Reading a nanobody interface with RecO, one swap at a time

The target is the DNA repair protein RecO from Sphingomonadales.

Target sequence: MHLRAEAILLSIRSHGEHGAVVRALTEEHGLLPGYVRGGRSRRLRPVLQPANIVLGDWRARTEEQLAALTVEPIRSRAALFAEPLPAAALEWVTALAAATLPEGQPYPRIWAALDGVIGAVEAAPSARGWALPLARYELLLLAELGYGLDADRLPQELREGGSADWPAIFAALRTTGEALERNLLAERRADLPSARARLVERLQRAVA

Starting nanobody, numbered sequentially along the chain: EVQLVESGGGLVQAGGSLRLSCVASGISSSINAWAWYRQPPGNERDWVATIKDDELDTADSVKGRFTVSRDNAKNTLYLQMNSLEPEDTATYYCWDIRRDIWGQGTLVTVSS

Predicted structure:
Amino acid sequence: MHLRAEAILLSIRSHGEHGAVVRALTEEHGLLPGYVRGGRSRRLRPVLQPANIVLGDWRARTEEQLAALTVEPIRSRAALFAEPLPAAALEWVTALAAATLPEGQPYPRIWAALDGVIGAVEAAPSARGWALPLARYELLLLAELGYGLDADRLPQELREGGSADWPAIFAALRTTGEALERNLLAERRADLPSARARLVERLQRAVA
Amino acid sequence: EVQLVESGGGLVQAGGSLRLSCVASGISSSINAWAWYRQPPGNERDWVATIKDDELDTADSVKGRFTVSRDNAKNTLYLQMNSLEPEDTATYYCWDIRRDIWGQGTLVTVSS
């Protein structure tokens, strides 16, 4: 297998003495794992960060093997990680995708939604500009993976575009959070529900 | 869904040996890339050993004392630990690298 694609980095885990295991989302090939030799080096550490966009080159002898991955940077989101709340948002949306999306299956609507919520975090002057997009991203991910919610159980703001006040946004996040916990996160990644809870707590404090 | 279950941990005296097992279930074929990690009390997880396809790699700190192996027919990864030292005390985890799935761990305690 030899594949080149633009990818949004989802998760980076140190592995071995010097390397990293990277999971990245591509538009046409879905989630692709890879091993980056020297991925803990000073040169690659700033490149290998969640939400960054890279050009990836995956190479393996067979489809069943963990590919060797080399990366070239395209777009850095490093500036957002200087701010705790935007950083927590980016870490959450990328980790959720990494933990829940099946390998090798394209999800073009999730790709677009992930890119969109990261873009909203980058562009918005405050969390008001991205908190509802965050809830919509979570809802779309649930629906695409077969856990869509009944329309009459959704806050109106999730069903239609537009703006919302903070109580409505938190109601939406409670709804999607409960669905994620029940359907996708319960037994797989105990750290993910805690990470989301910390994000929501920080969001609540920021608007208090 | 792939599940990993470690076993074989326990209390052992320094200089002793243990063999850990990690059994994978919920898959139709063998795991091609998987590893042992350990988490000493109050510390982060450290890499111990890897099998990737037919290649073996072992952390320098345990090289010569620990041996990783597998039995594809049983979907099982092994860690043979010899000449154990108190510093080897940790919870040992196995990891399906490609699927990013961890077992719940098995505790190894090495007494002096």

All structures and outcomes here come from computer predictions, and none has been checked by experiment.

The first design makes the swap A33I in CDR1, and predicted affinity decreases sharply. The binder's Ala33 rests against the target's Leu66, so a larger hydrophobic side chain might seem a natural partner. With isoleucine, however, the nanobody cannot be placed reliably on the target. There are no new contacts to read, but a reasonable inference is that the branched side chain needs more room than this spot offers. The starting design remains the incumbent, the best so far and the base for the next swap.

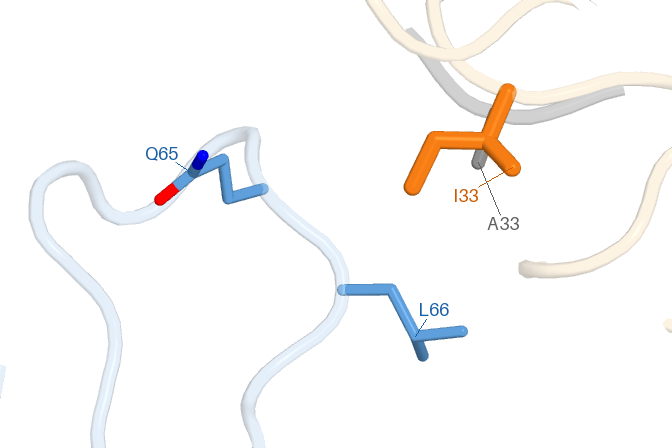
A33I near the target's Gln65 and Leu66, with the old side chain in gray, the new one in orange and target residues in blue. These views use one predicted model apiece and draw its polar contacts as dashes; only those that persist from model to model count as bonds in the text.

With R98K in CDR3, predicted affinity increases. The binder's Arg98 forms a salt bridge with the target's Glu103 and hydrogen bonds to the backbone of its Glu63, Glu64 and Gln65. Lysine keeps the salt bridge, the bond to Glu63 and a bond from its own backbone to the target's Arg23. It gives up the bonds to Glu64 and Gln65, instead lying against that loop from Glu64 to Leu66. Elsewhere, the binder's Asp60 settles against the target's Glu17, while Lys52 loses a hydrogen bond and Asp100 a salt bridge. Since the design improves despite these losses, the slimmer lysine may simply fit the acidic loop better. This design becomes the incumbent.

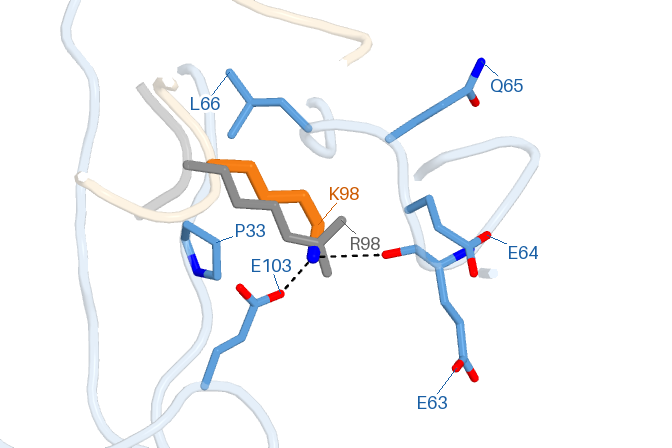
R98K with the target's Pro33, the Glu63 to Leu66 loop and Glu103.

Swapping in S29D in CDR1 brings a large decrease in predicted affinity. The binder's Ser29 only grazes the target's Glu64, and aspartate puts a negative charge beside that acidic side chain. Repulsion is the likely cause, and the binder's Asp53 also loses its hydrogen bond to the target's Gln65. A position that contributes little can still do harm, and the swap is dropped.

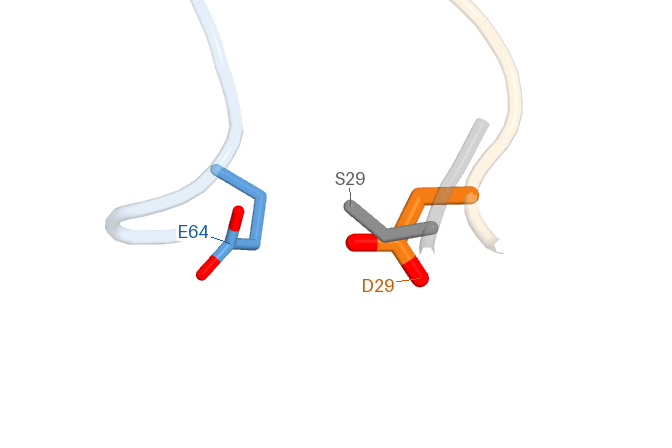
S29D beside the target's Glu64.

The next design carries K98E, and its predicted affinity decreases steeply. The binder's Lys98 pairs with the target's Glu103 and sits beside its Glu63 and Glu64. Glutamate reverses the charge in these acidic surroundings, and no dependable binding arrangement emerges. Arginine and lysine both support an interface, which suggests that the site calls for a positive charge. Lys98 stays.

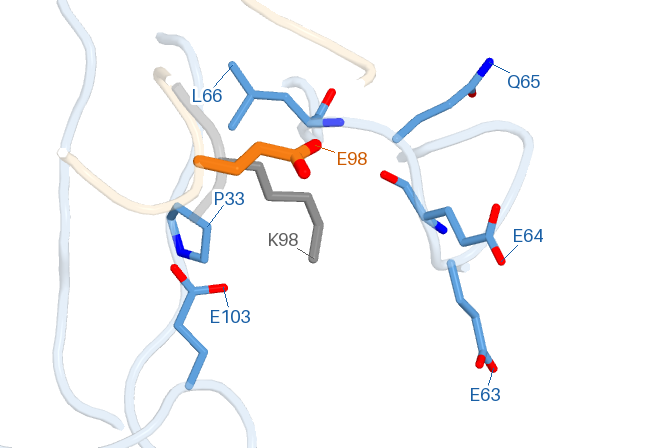
K98E among the target's Pro33, Glu63, Glu64, Gln65, Leu66 and Glu103.

Predicted affinity decreases greatly with D100L in CDR3. Both the binder's Asp100 and the leucine replacing it lie against the target's Arg23, so the local contact looks similar. Farther away, the binder's Tyr37 loses its hydrogen bond to the backbone of the target's Ser14, and Asp53 loses its bond to the target's Gln65. New contacts appear, including a salt bridge from the binder's Glu55 to the target's Arg37, but they do not compensate. A bulky hydrophobic group may sit poorly on this polar, arginine-rich surface and shift the whole binder. The incumbent is unchanged.

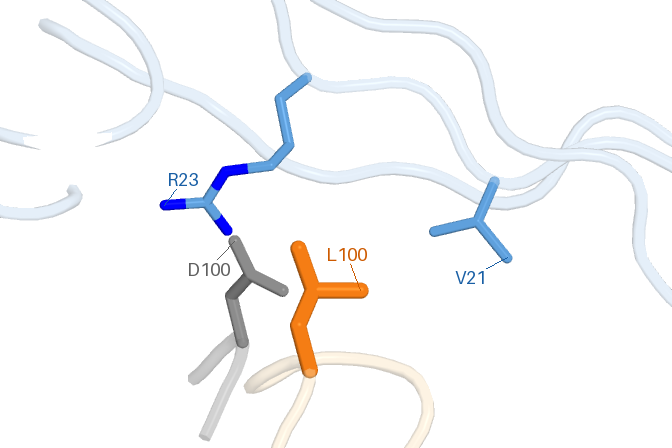
D100L with the target's Val21 and Arg23.

A35G, at the end of CDR1, also causes a large decrease in predicted affinity. The binder's Ala35 makes only light contact with the target's His15, and glycine has no lasting contact at all. More telling, the binder's Tyr37 and Trp95 both stop pressing against His15. The alanine methyl probably helps shape the pocket around that histidine, and glycine may also loosen the strand. Alanine is retained.

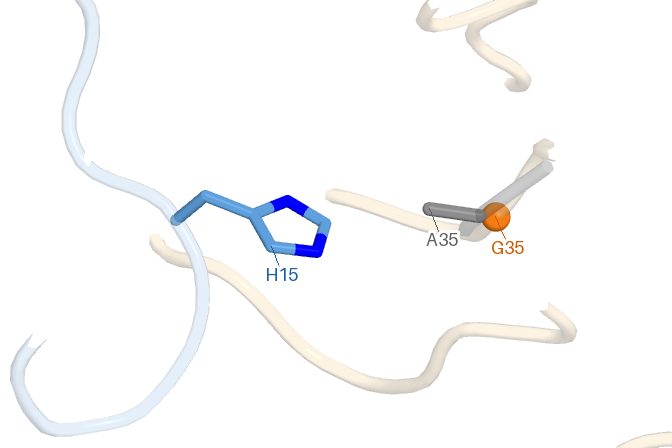
A35G next to the target's His15.

For I97Y in CDR3, the result is a steep decrease in predicted affinity. The binder's Ile97 nestles among the target's His15, Val21 and Leu66. Tyrosine touches the same residues, and adds a hydrogen bond to His15 and a backbone bond to the target's Arg23. Yet the binder's Trp95 comes away from Val21, and Asp53 loses its bond to the target's Gln65. The ring seems to win its contacts by displacing its neighbors, so extra hydrogen bonds need not mean a better design. Ile97 stays.

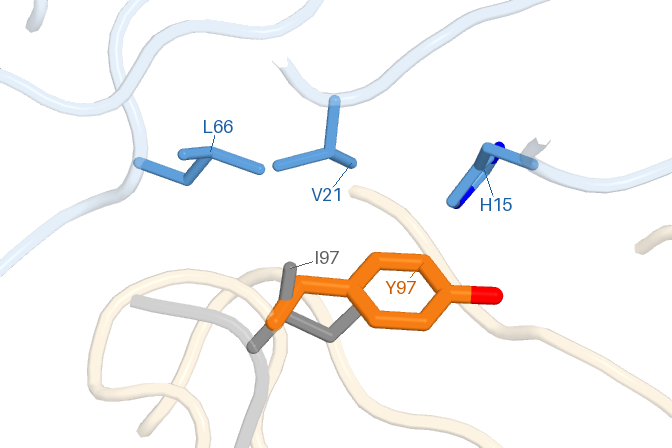
I97Y amid the target's His15, Val21 and Leu66.

Under the CDR2 swap A59E, predicted affinity decreases. The binder's Ala59 brushes the target's Glu17, whereas glutamate makes no persistent contact, and the neighboring Asp60 no longer rests against Glu17. Asp60 already holds a negative charge close to that target residue, so adding another plausibly pushes the surfaces apart. The swap is not kept.

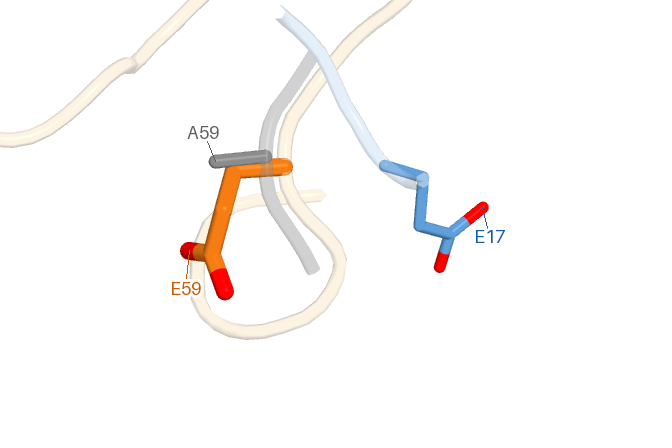
A59E near the target's Glu17.

S29Y returns to CDR1 and leaves predicted affinity essentially unchanged. Like serine, the binder's tyrosine only skims the target's Glu64. That such a large side chain is tolerated supports the idea that aspartate's problem here is charge rather than size. With nothing gained, the incumbent keeps Ser29.

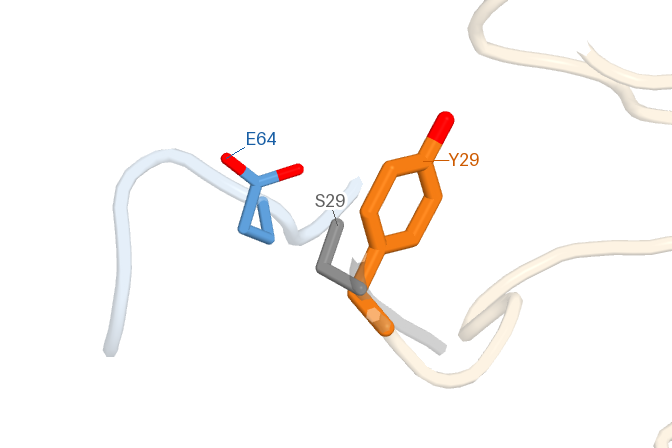
S29Y beside the target's Glu64.

The design with E55G in CDR2 shows an increase in predicted affinity. Neither the binder's Glu55 nor the glycine has a stable contact with the target. The differences lie elsewhere: the binder's Asn32 moves against the target's Glu64, while Ala33 leaves the target's Leu66, Asp53 loses its bond to Gln65 and Ile97 leaves His15. These shifts do not explain the gain. Glycine may let CDR2 relax, or removing a negative charge may help, but both are guesses. This design, carrying R98K and E55G, is the new incumbent.

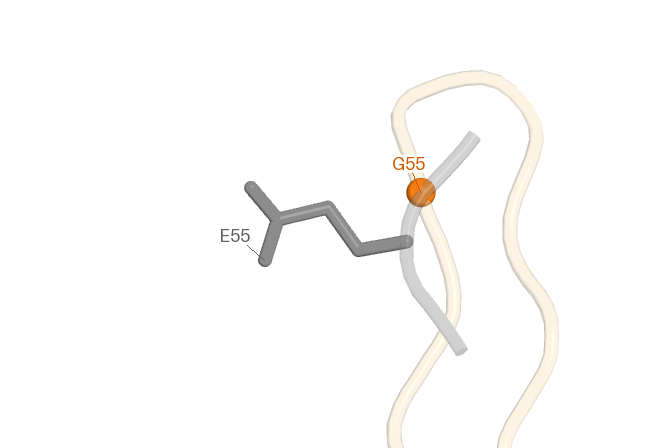
E55G, with no target residue close enough to be drawn.

After N32A in CDR1, predicted affinity is about the same. The binder's Asn32 leans on the target's Glu64 and Gln65, and alanine scarcely reaches them, while the binder's Lys98 picks up contact with the target's Pro33. The asparagine's contacts appear to be dispensable, or easily offset. The incumbent stands.

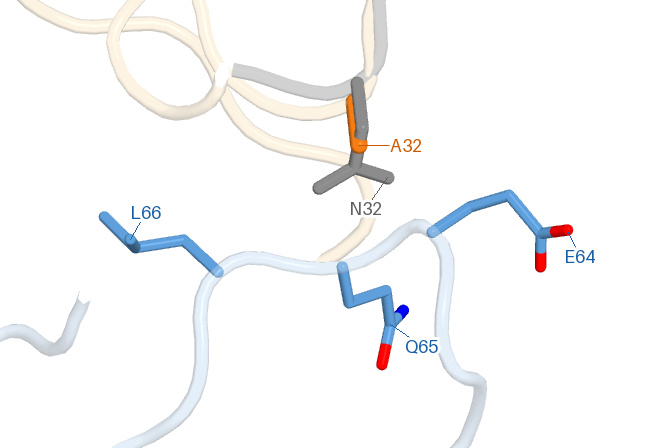
N32A along the target's Glu64, Gln65 and Leu66.

I97W in CDR3 produces a large decrease in predicted affinity. In the incumbent, the binder's Ile97 touches the target's Val21 and Leu66, and its backbone bonds to the target's Arg23. Tryptophan reaches the target's His15 and keeps Leu66 but loses Val21 and the backbone bond. Next door, the binder's Lys98 pulls away from the target's Glu64 and Gln65. Together with the tyrosine result, this suggests a space suited to a compact aliphatic side chain and too tight for an aromatic ring. Isoleucine stays.

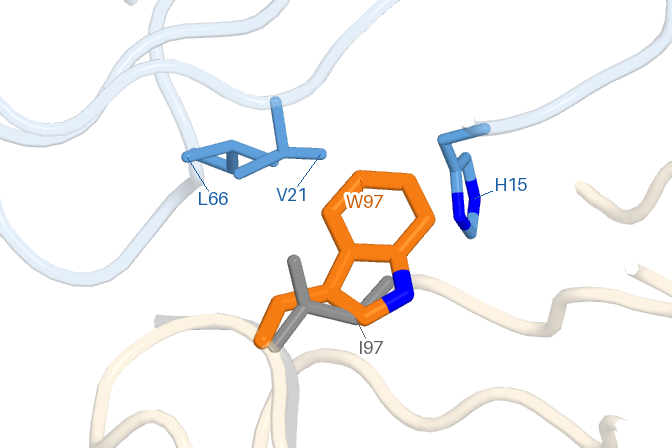
I97W amid the target's His15, Val21 and Leu66.

When the swap is A35L in CDR1, predicted affinity decreases drastically. The binder's Ala35 just reaches the target's His15, and with leucine the complex has no trustworthy predicted arrangement. Crowding is the probable reason. Since glycine also fares badly, the position seems to need a side chain of about alanine's size, and the incumbent keeps it.

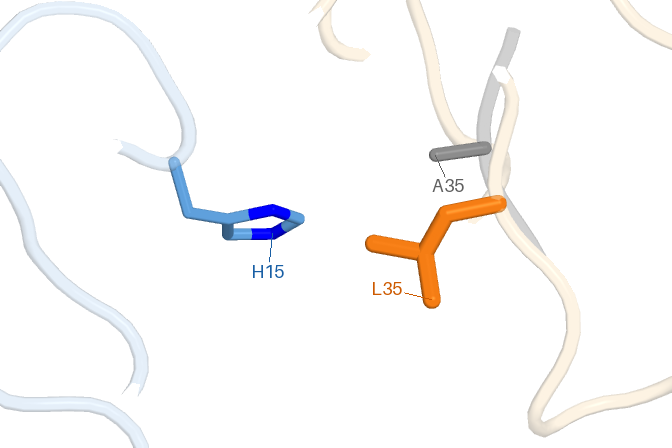
A35L next to the target's His15.

With W95D in CDR3, predicted affinity decreases. The binder's Trp95 spreads across the target's Arg13, His15 and Val21. Aspartate replaces that broad contact with a salt bridge to Arg13, which also gains polar contacts from the binder's Tyr37 and Asp100, while Ile97 loses its backbone bond to the target's Arg23. Surface salt bridges compete with water, and here they apparently cannot repay the loss of a large, well-fitted ring. Trp95 is retained.

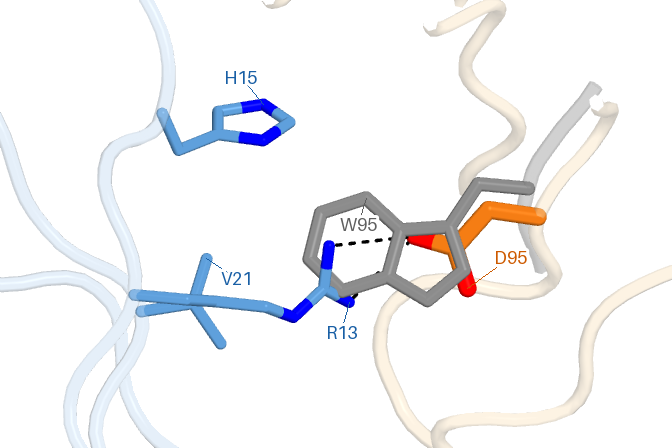
W95D with the target's Arg13, His15 and Val21.

D100S in CDR3 makes no appreciable difference to predicted affinity. In this incumbent, the binder's Asp100 forms salt bridges with the target's Arg23 and Arg189. Serine forms neither but still touches Arg23, while the binder's Ile97 trades its backbone bond to Arg23 for contact with the target's His15. The salt bridges therefore seem optional, and the earlier leucine result more likely reflects bulk or hydrophobicity than lost charge. The incumbent keeps Asp100.

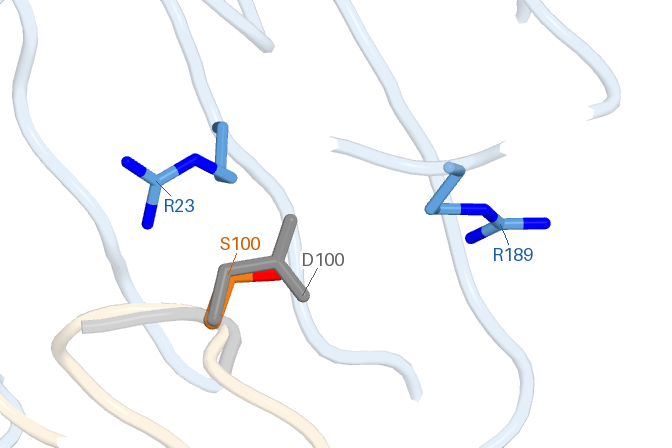
D100S with the target's Arg23 and Arg189.

The best design overall carries R98K and E55G. Its predicted affinity is far higher than the starting nanobody's, and its interface is modelled with confidence.

Final sequence: EVQLVESGGGLVQAGGSLRLSCVASGISSSINAWAWYRQPPGNERDWVATIKDDGLDTADSVKGRFTVSRDNAKNTLYLQMNSLEPEDTATYYCWDIKRDIWGQGTLVTVSS

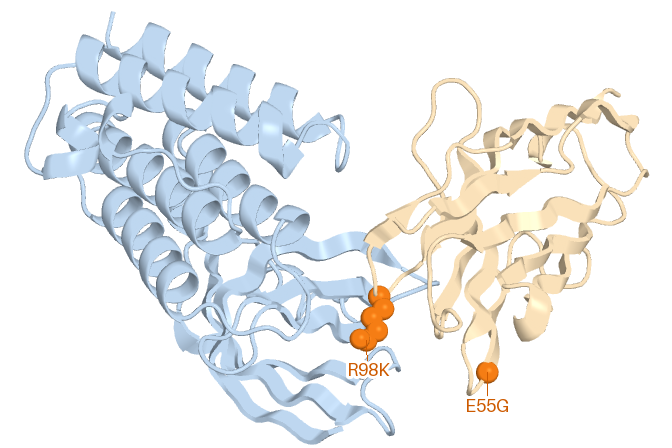
The whole final complex, with the target in pale blue, the binder in pale orange and the side chains that differ from the start as orange spheres.

The predictions favor a binder that fits closely around the target's His15 and Val21 and brings a positive charge to its Glu103 and the Glu63 to Leu66 loop. On the binder, that means a broad aromatic at position 95, a compact hydrophobic residue such as isoleucine at 97, and lysine ahead of arginine at 98. Tyr37 and Thr50 hydrogen bond to the target's His15, and Trp47 covers its Gly16 and Glu17, although none of these binder residues is varied here. Alanine is preferred at 33 and 35, a small polar residue suffices at 100, and glycine is favored over glutamate at 55 for reasons that remain unclear. Position 29 tolerates tyrosine and position 32 alanine.

The predictions disfavor acidic side chains at binder positions 29, 59 and 98, which face the target's glutamates, and aspartate in place of Trp95. They also argue against extra bulk at 33, 35 and 97, glycine at 35 and leucine at 100. On this surface, they reward a close fit and compatible charge more than added polar contacts.